# Designing a minibinder against a MarR family regulator

The starting design is a 67-residue minibinder whose second and third helices rest against a DNA-binding MarR family transcriptional regulator from Microlunatus.

Target: MTDLPDTLGFHLMRLGRAAGDRYADRLARLGLRPLHVRLLTAIRVAERAPQNEYAADLGMTSGSVVRLADDLERLGAIVRERDTDDRRRQFLVLTPIGEALLRNAVQAAIELDKELTRDLSAPAHARLARTLKRIGATLT

Starting design: SLEEAREALVKYREKLLEELIEAGVSPEKIARARNIFSIVIDDLDISDLEETKEAFRQYVDQIKKEN

Structure prediction before any mutation:
Amino acid sequence: MTDLPDTLGFHLMRLGRAAGDRYADRLARLGLRPLHVRLLTAIRVAERAPQNEYAADLGMTSGSVVRLADDLERLGAIVRERDTDDRRRQFLVLTPIGEALLRNAVQAAIELDKELTRDLSAPAHARLARTLKRIGATLT
Amino acid sequence: SLEEAREALVKYREKLLEELIEAGVSPEKIARARNIFSIVIDDLDISDLEETKEAFRQYVDQIKKEN
């Protein structure tokens, strides 16, 4: 028996941290952090929304969104376009670089999933994914 | 064709990287630009070669402006 409890919840916390660290390592090769991917995804889904709407949608401060958007603009992943109807607003728009980076971030998640589950059969993988979704639904 | 578009982007990438070198941009920023451009070129499912070239141009111009 280890110094830590052998409960499912503790295993999930340890596995979640380890998987997140590995994903962050893979994203770093793209010049990205996980929060950049969250913002890129939100921009892709919204297509053209004002910058100030992302803070609430993502559960972040406005300052955090600004800093993440600055990073993405420096990477060429987004552009800011001024609202013709309200000059105080700027829209965040994905560029072809941003689209490619987001696709590669998704692919990195898929490849990590393959690494984590390489010893699982396809049915075992599907059962695990379903079970984790059920547990997740319980927590919300 | 997709192969021709990739070749054109590879040539354009080298041209843009030379511009960064000539502008005195740090080796770190040049390496990052090369990596990003290579990722985009490898992921080219984009139907618009010209839009991608414009994105590369804008990224390089931003780097030079901040230099």

Binder residues I36, V40, A55, F56 and Y59 cover a nonpolar patch formed by target L75, G76, P96, I97 and A100. Binder D43 forms a salt bridge with target R103, and binder N35 hydrogen-bonds to the backbone of target R29.

All structures and effects on binding come from computation, not experiment. Each round alters the working design, the best so far. Residues belong to the binder unless marked as the target's.

## Round 1

In helix 2, V40 sits against target I97 and A100. What does V40A do?

Prediction: Affinity is much lower, and no reliable pose emerges. Losing two methyl groups probably leaves this interface underfilled.

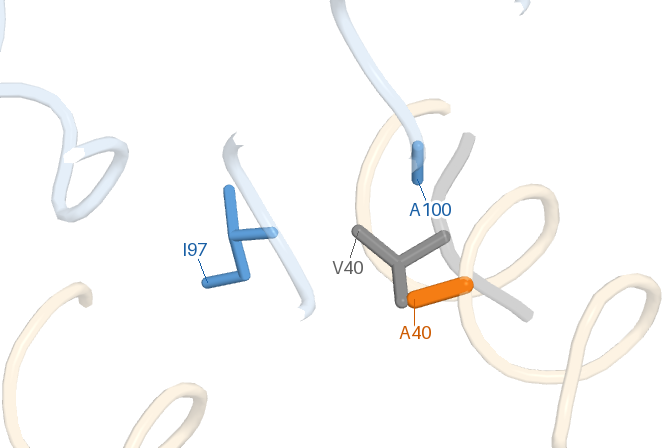
V40A beside target I97 and A100, with the old side chain gray, the new orange and target residues blue. In every panel, a dashed line is a polar contact in that particular model; the text follows the consensus of the predictions, so the two can differ.

## Round 2

D43 meets target A100 and R103, A55 meets target P96 and I97, and E66 meets target R74. How does D43N/A55V/E66K fare?

Prediction: It is expected to hurt, and the binder's placement becomes uncertain. A lost salt bridge, crowding or charge repulsion could each contribute.

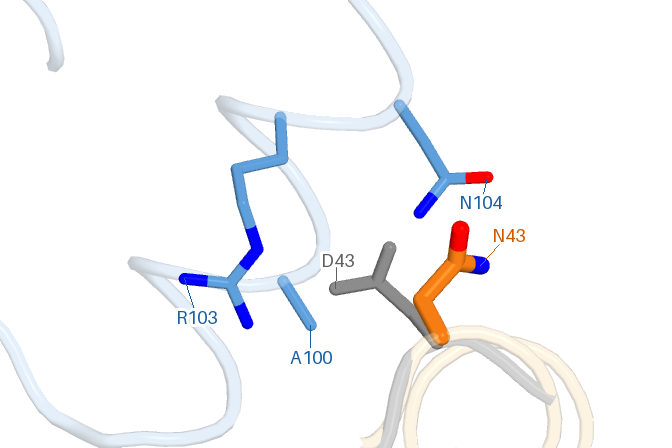
D43N overlaid on the earlier pose, with target A100, R103 and N104.

## Round 3

I39, in helix 2, grazes target L30, L101 and N104. What follows from I39Q?

Prediction: Affinity is lower, with no dependable pose. A polar amide may be a poor neighbour for the two target leucines.

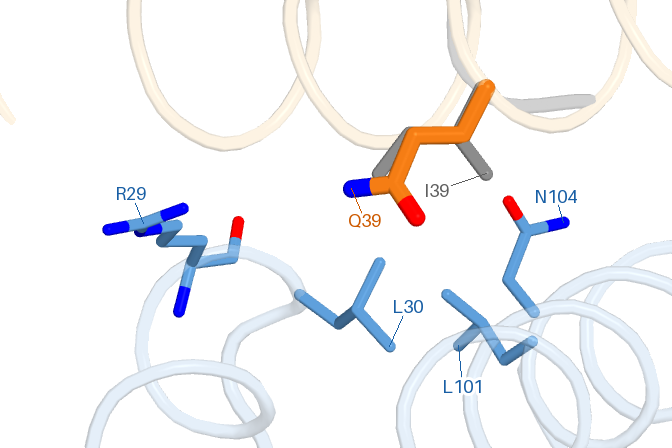
I39Q overlaid on the earlier pose, with target R29, L30, L101 and N104.

## Round 4

E66, near the end of helix 3, lies against target R74. Does E66Y matter?

Prediction: Affinity is about the same. The tyrosine finds no lasting partner, suggesting that the original contact adds little.

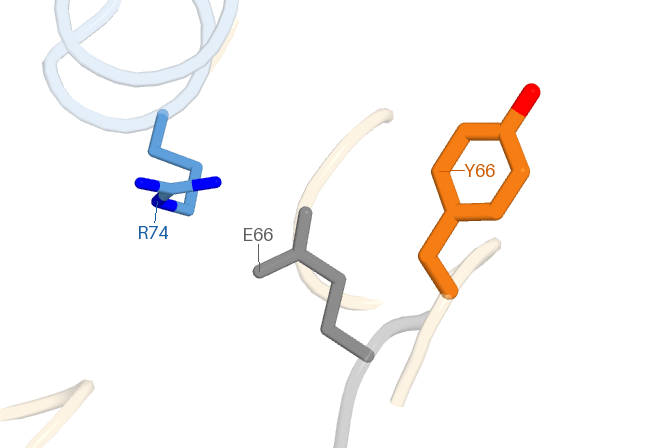
E66Y with target R74.

## Round 5

V40 contacts target I97 and A100, D43 pairs with target R103, and E51 touches target P96. What about V40Y/D43N/E51D?

Prediction: Binding is expected to be badly impaired, and no clear pose forms. Tyrosine may be too bulky, though the lost charge at 43 or shorter reach at 51 could also be responsible.

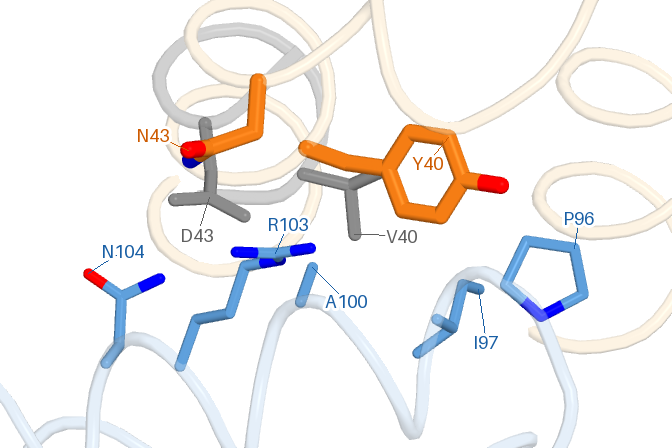
V40Y and D43N with target P96, I97, A100, R103 and N104.

## Round 6

Y59, in helix 3, covers target R74, L75, G76 and I97. What does Y59F change?

Prediction: Affinity is higher, and Y59F enters the working design. The ring keeps target L75, G76 and I97, a largely nonpolar surface that probably suits it better without the hydroxyl.

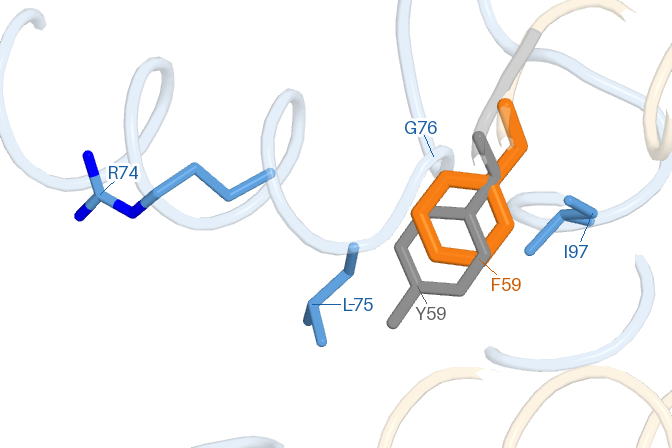
Y59F with target R74, L75, G76 and I97.

## Round 7

One turn away, F56 leans on target I97. How does F56M compare?

Prediction: It is expected to impair binding. Methionine only brushes target I97, and V40 loses touch with target A100. The rigid ring may support the surrounding packing.

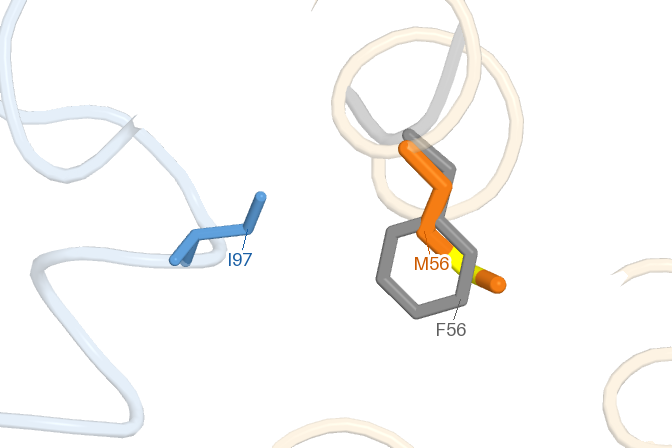
F56M with target I97.

## Round 8

D48, early in helix 3, has no persistent target contact. What is the effect of D48A?

Prediction: It is expected to help, and is kept. Alanine also stays off the target, so contacts do not explain the gain. Its greater preference for helices might.

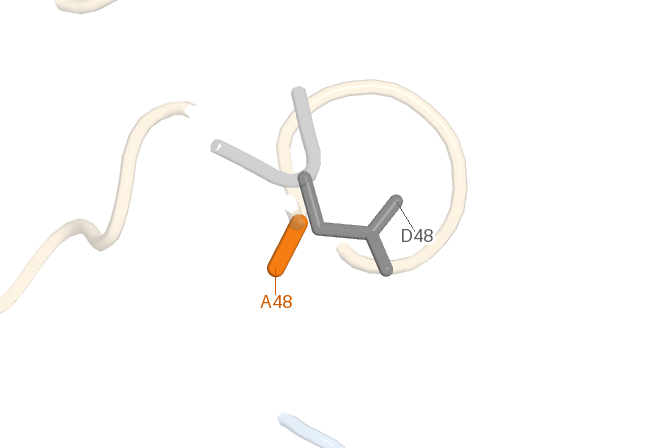
D48A on the binder.

## Round 9

R32 has no stable target partner, V40 still meets target I97 and A100, and Q62 grazes target E73. What does R32Q/V40A/Q62R do?

Prediction: Affinity is essentially unchanged, so the working design stands. Q32 brushes target L75, R62 forms a salt bridge with target E73, and A40 makes only faint contact. I36 now reaches target I97, and I39 target A100. These gains may offset the smaller side chain at 40.

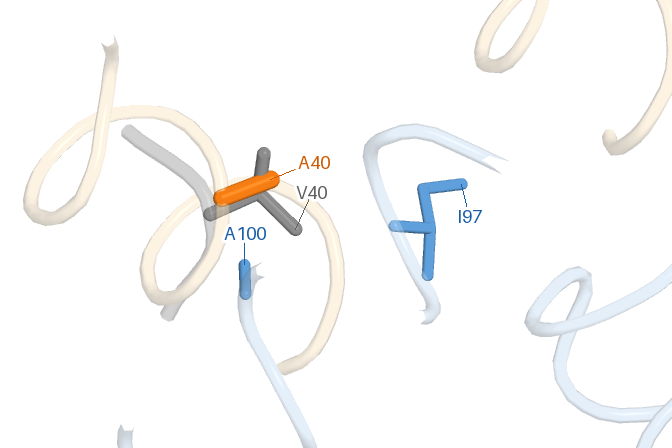
V40A with target I97 and A100.

## Round 10

In helix 3, T52 lightly touches target P96, as Q62 does target E73. How does T52V/Q62R fare?

Prediction: The pair is expected to improve binding, and both carry forward. V52 remains at the fringe of target P96, while R62 again pairs with target E73. That salt bridge is a plausible cause, though neither substitution is tested alone.

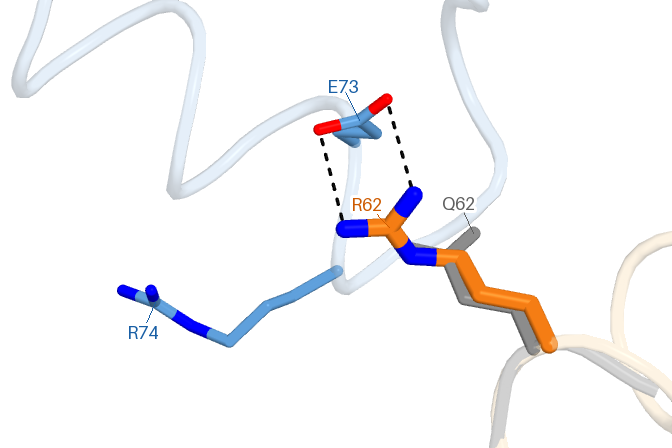
Q62R with target E73 and R74.

## Round 11

K15, in helix 1, is off the interface, I36 rests on target L75, and V40 on target I97 and A100. What comes of K15A/I36S/V40A?

Prediction: Affinity is higher, and all three join the working design. S36 hydrogen-bonds to the backbone of target L75, A40 skims target A100, and A15 stays clear. R32, F37 and E51 gain contacts with target R74, I97 and P96 respectively, while R62 loses its salt bridge. Shrinking two side chains a turn apart may let helix 2 settle differently, which could explain why V40A is tolerated here but not alone.

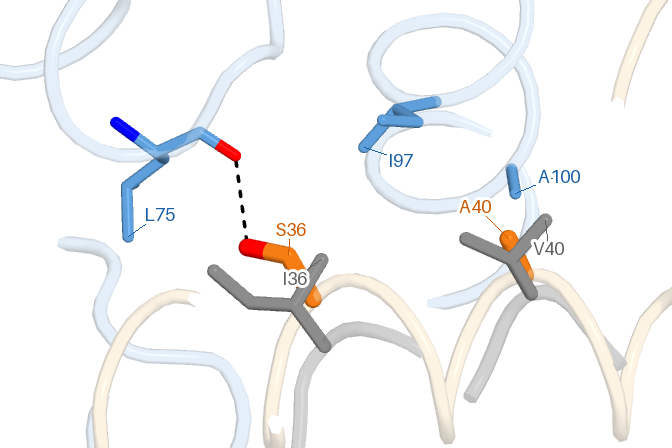
I36S and V40A with target L75, I97 and A100.

## Round 12

D45, in the loop between helices 2 and 3, makes no sustained target contact. Does D45Q matter?

Prediction: Affinity is far lower, with no trustworthy pose. Target contacts offer no explanation, but aspartate may shape the loop that aligns the helices.

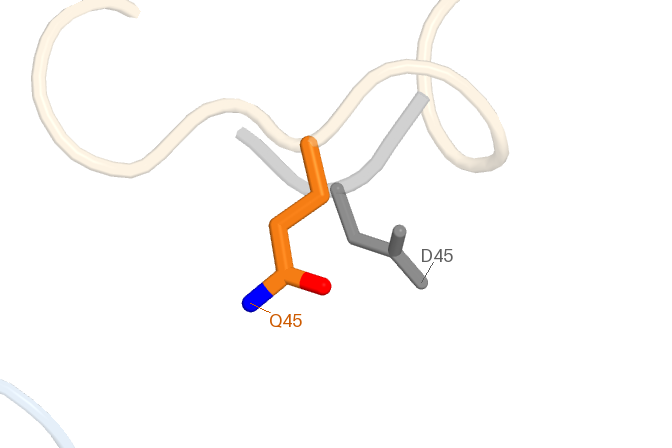
D45Q on the binder.

## Round 13

I39 now nestles against target L30, L101 and N104. What does I39G do?

Prediction: It is expected to hurt severely, leaving the pose unresolved. Glycine removes the nonpolar side chain and may also loosen the helix.

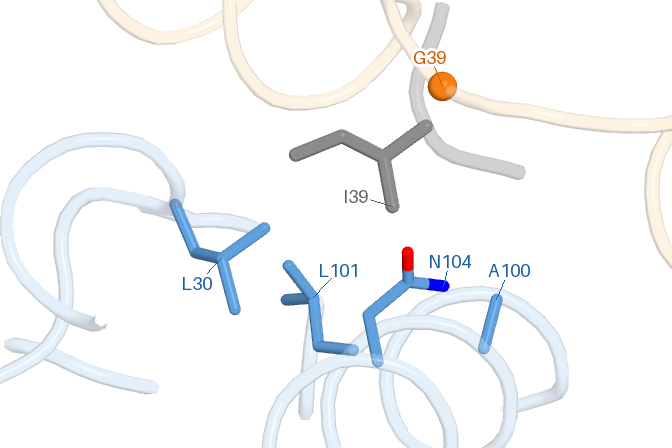
I39G overlaid on the earlier pose, with target L30, A100, L101 and N104.

## Round 14

E7, in helix 1, lacks a regular target partner. What follows from the charge reversal E7K?

Prediction: Affinity holds roughly level, and E7 stays. Lysine likewise finds no partner, so charge here seems unimportant.

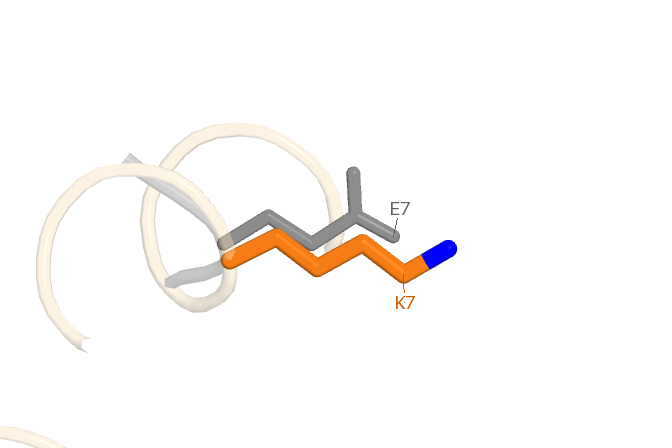
E7K on the binder.

## Round 15

S36 hydrogen-bonds to the backbone of target L75, while nearby S38 has no lasting target contact. How does S36T/S38T compare?

Prediction: Affinity is much lower. T36 loses the hydrogen bond and only grazes target L75 and I97. R32 parts from target R74 and E51 from target P96, although N35 bonds to the backbone of target R29. An extra methyl at 36 may spoil a close fit, or two branched threonines may strain the helix.

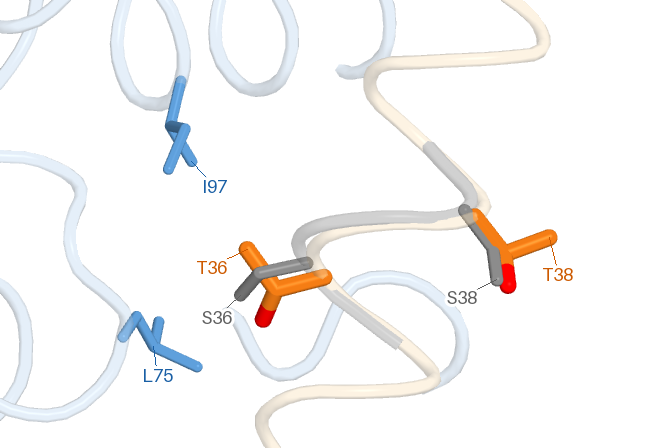
S36T and S38T with target L75 and I97.

## Round 16

R32 lies against target L75 and the like-charged target R74, while I30 and D45 are off the interface. What about I30V/R32Q/D45Q?

Prediction: The set is expected to impair binding sharply. Q32 disengages, V30 stays clear and Q45 brushes target R103. E51 leaves target P96, and N35 bonds to the backbone of target L30. D45Q alone could account for the drop, so the value of R32 remains uncertain.

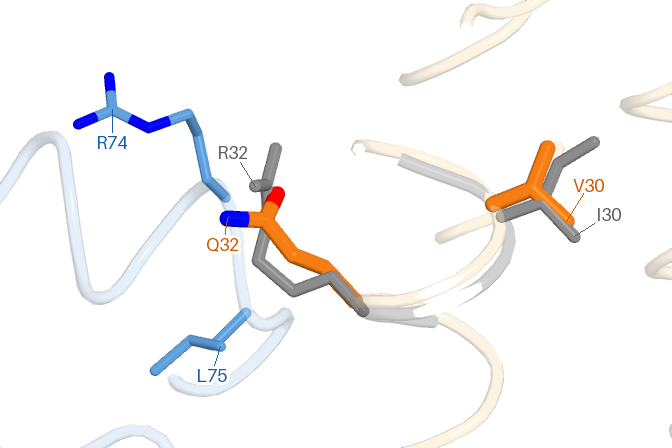
R32Q and I30V with target R74 and L75.

## Round 17

E51 rests on target P96, whereas D45 and helix 3 residue L49 have no consistent target contact. What does D45Q/L49F/E51A do?

Prediction: Affinity is far lower. A51 scarcely reaches target P96, Q45 and F49 find no partners, and R32 loses target L75. D45Q is again a likely contributor, obscuring the effects of the other two.

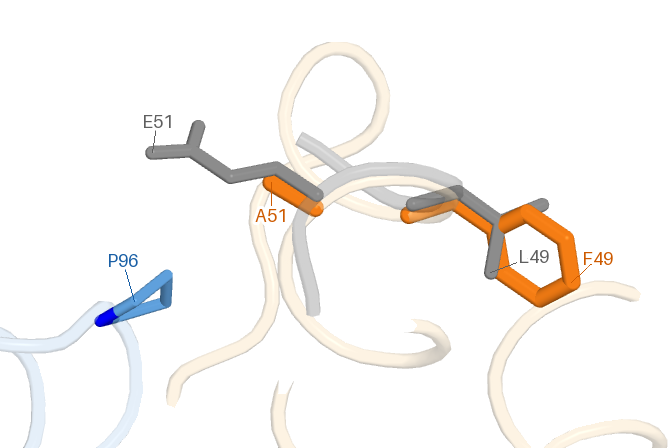
E51A and L49F with target P96.

## The final design

The best design, from round 11, carries K15A/I36S/V40A/D48A/T52V/Y59F/Q62R. Its predicted affinity is far higher than that of the starting design, and its interface is modelled with confidence.

Final design: SLEEAREALVKYREALLEELIEAGVSPEKIARARNSFSIAIDDLDISALEEVKEAFRQFVDRIKKEN

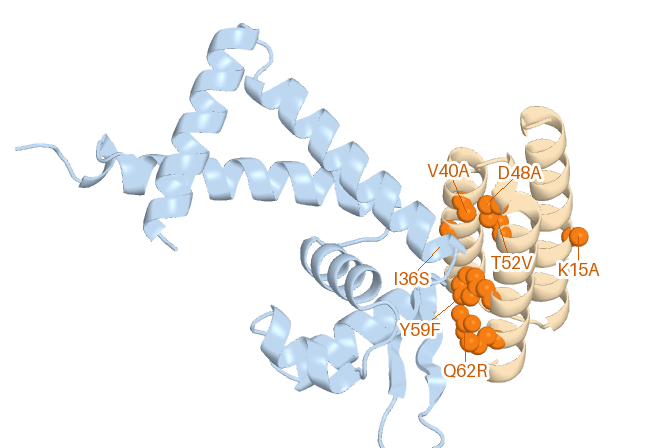
The final complex, with the target pale blue, the binder pale orange and side chains that differ from the start as orange spheres.

## What this target wants

The predictions favor nonpolar cover around target I97, supplied by F37, A55, F56 and F59, with phenylalanine preferred to methionine at 56 and to tyrosine at 59. Position 39 needs a hydrophobic side chain such as isoleucine against target L30 and L101. Serine at 36, bonded to the backbone of target L75, is favored in combination with alanine at 40.

At the edges, the best model pairs D43 with target R103, sets E51 on target P96 and lays R32 along target R74 and L75, though none is tested alone. Away from the interface, the predictions favor aspartate at 45 and alanine at 48. They argue against glutamine or glycine at 39, glutamine at 45, threonines at 36 and 38 together, and shrinking V40 on its own.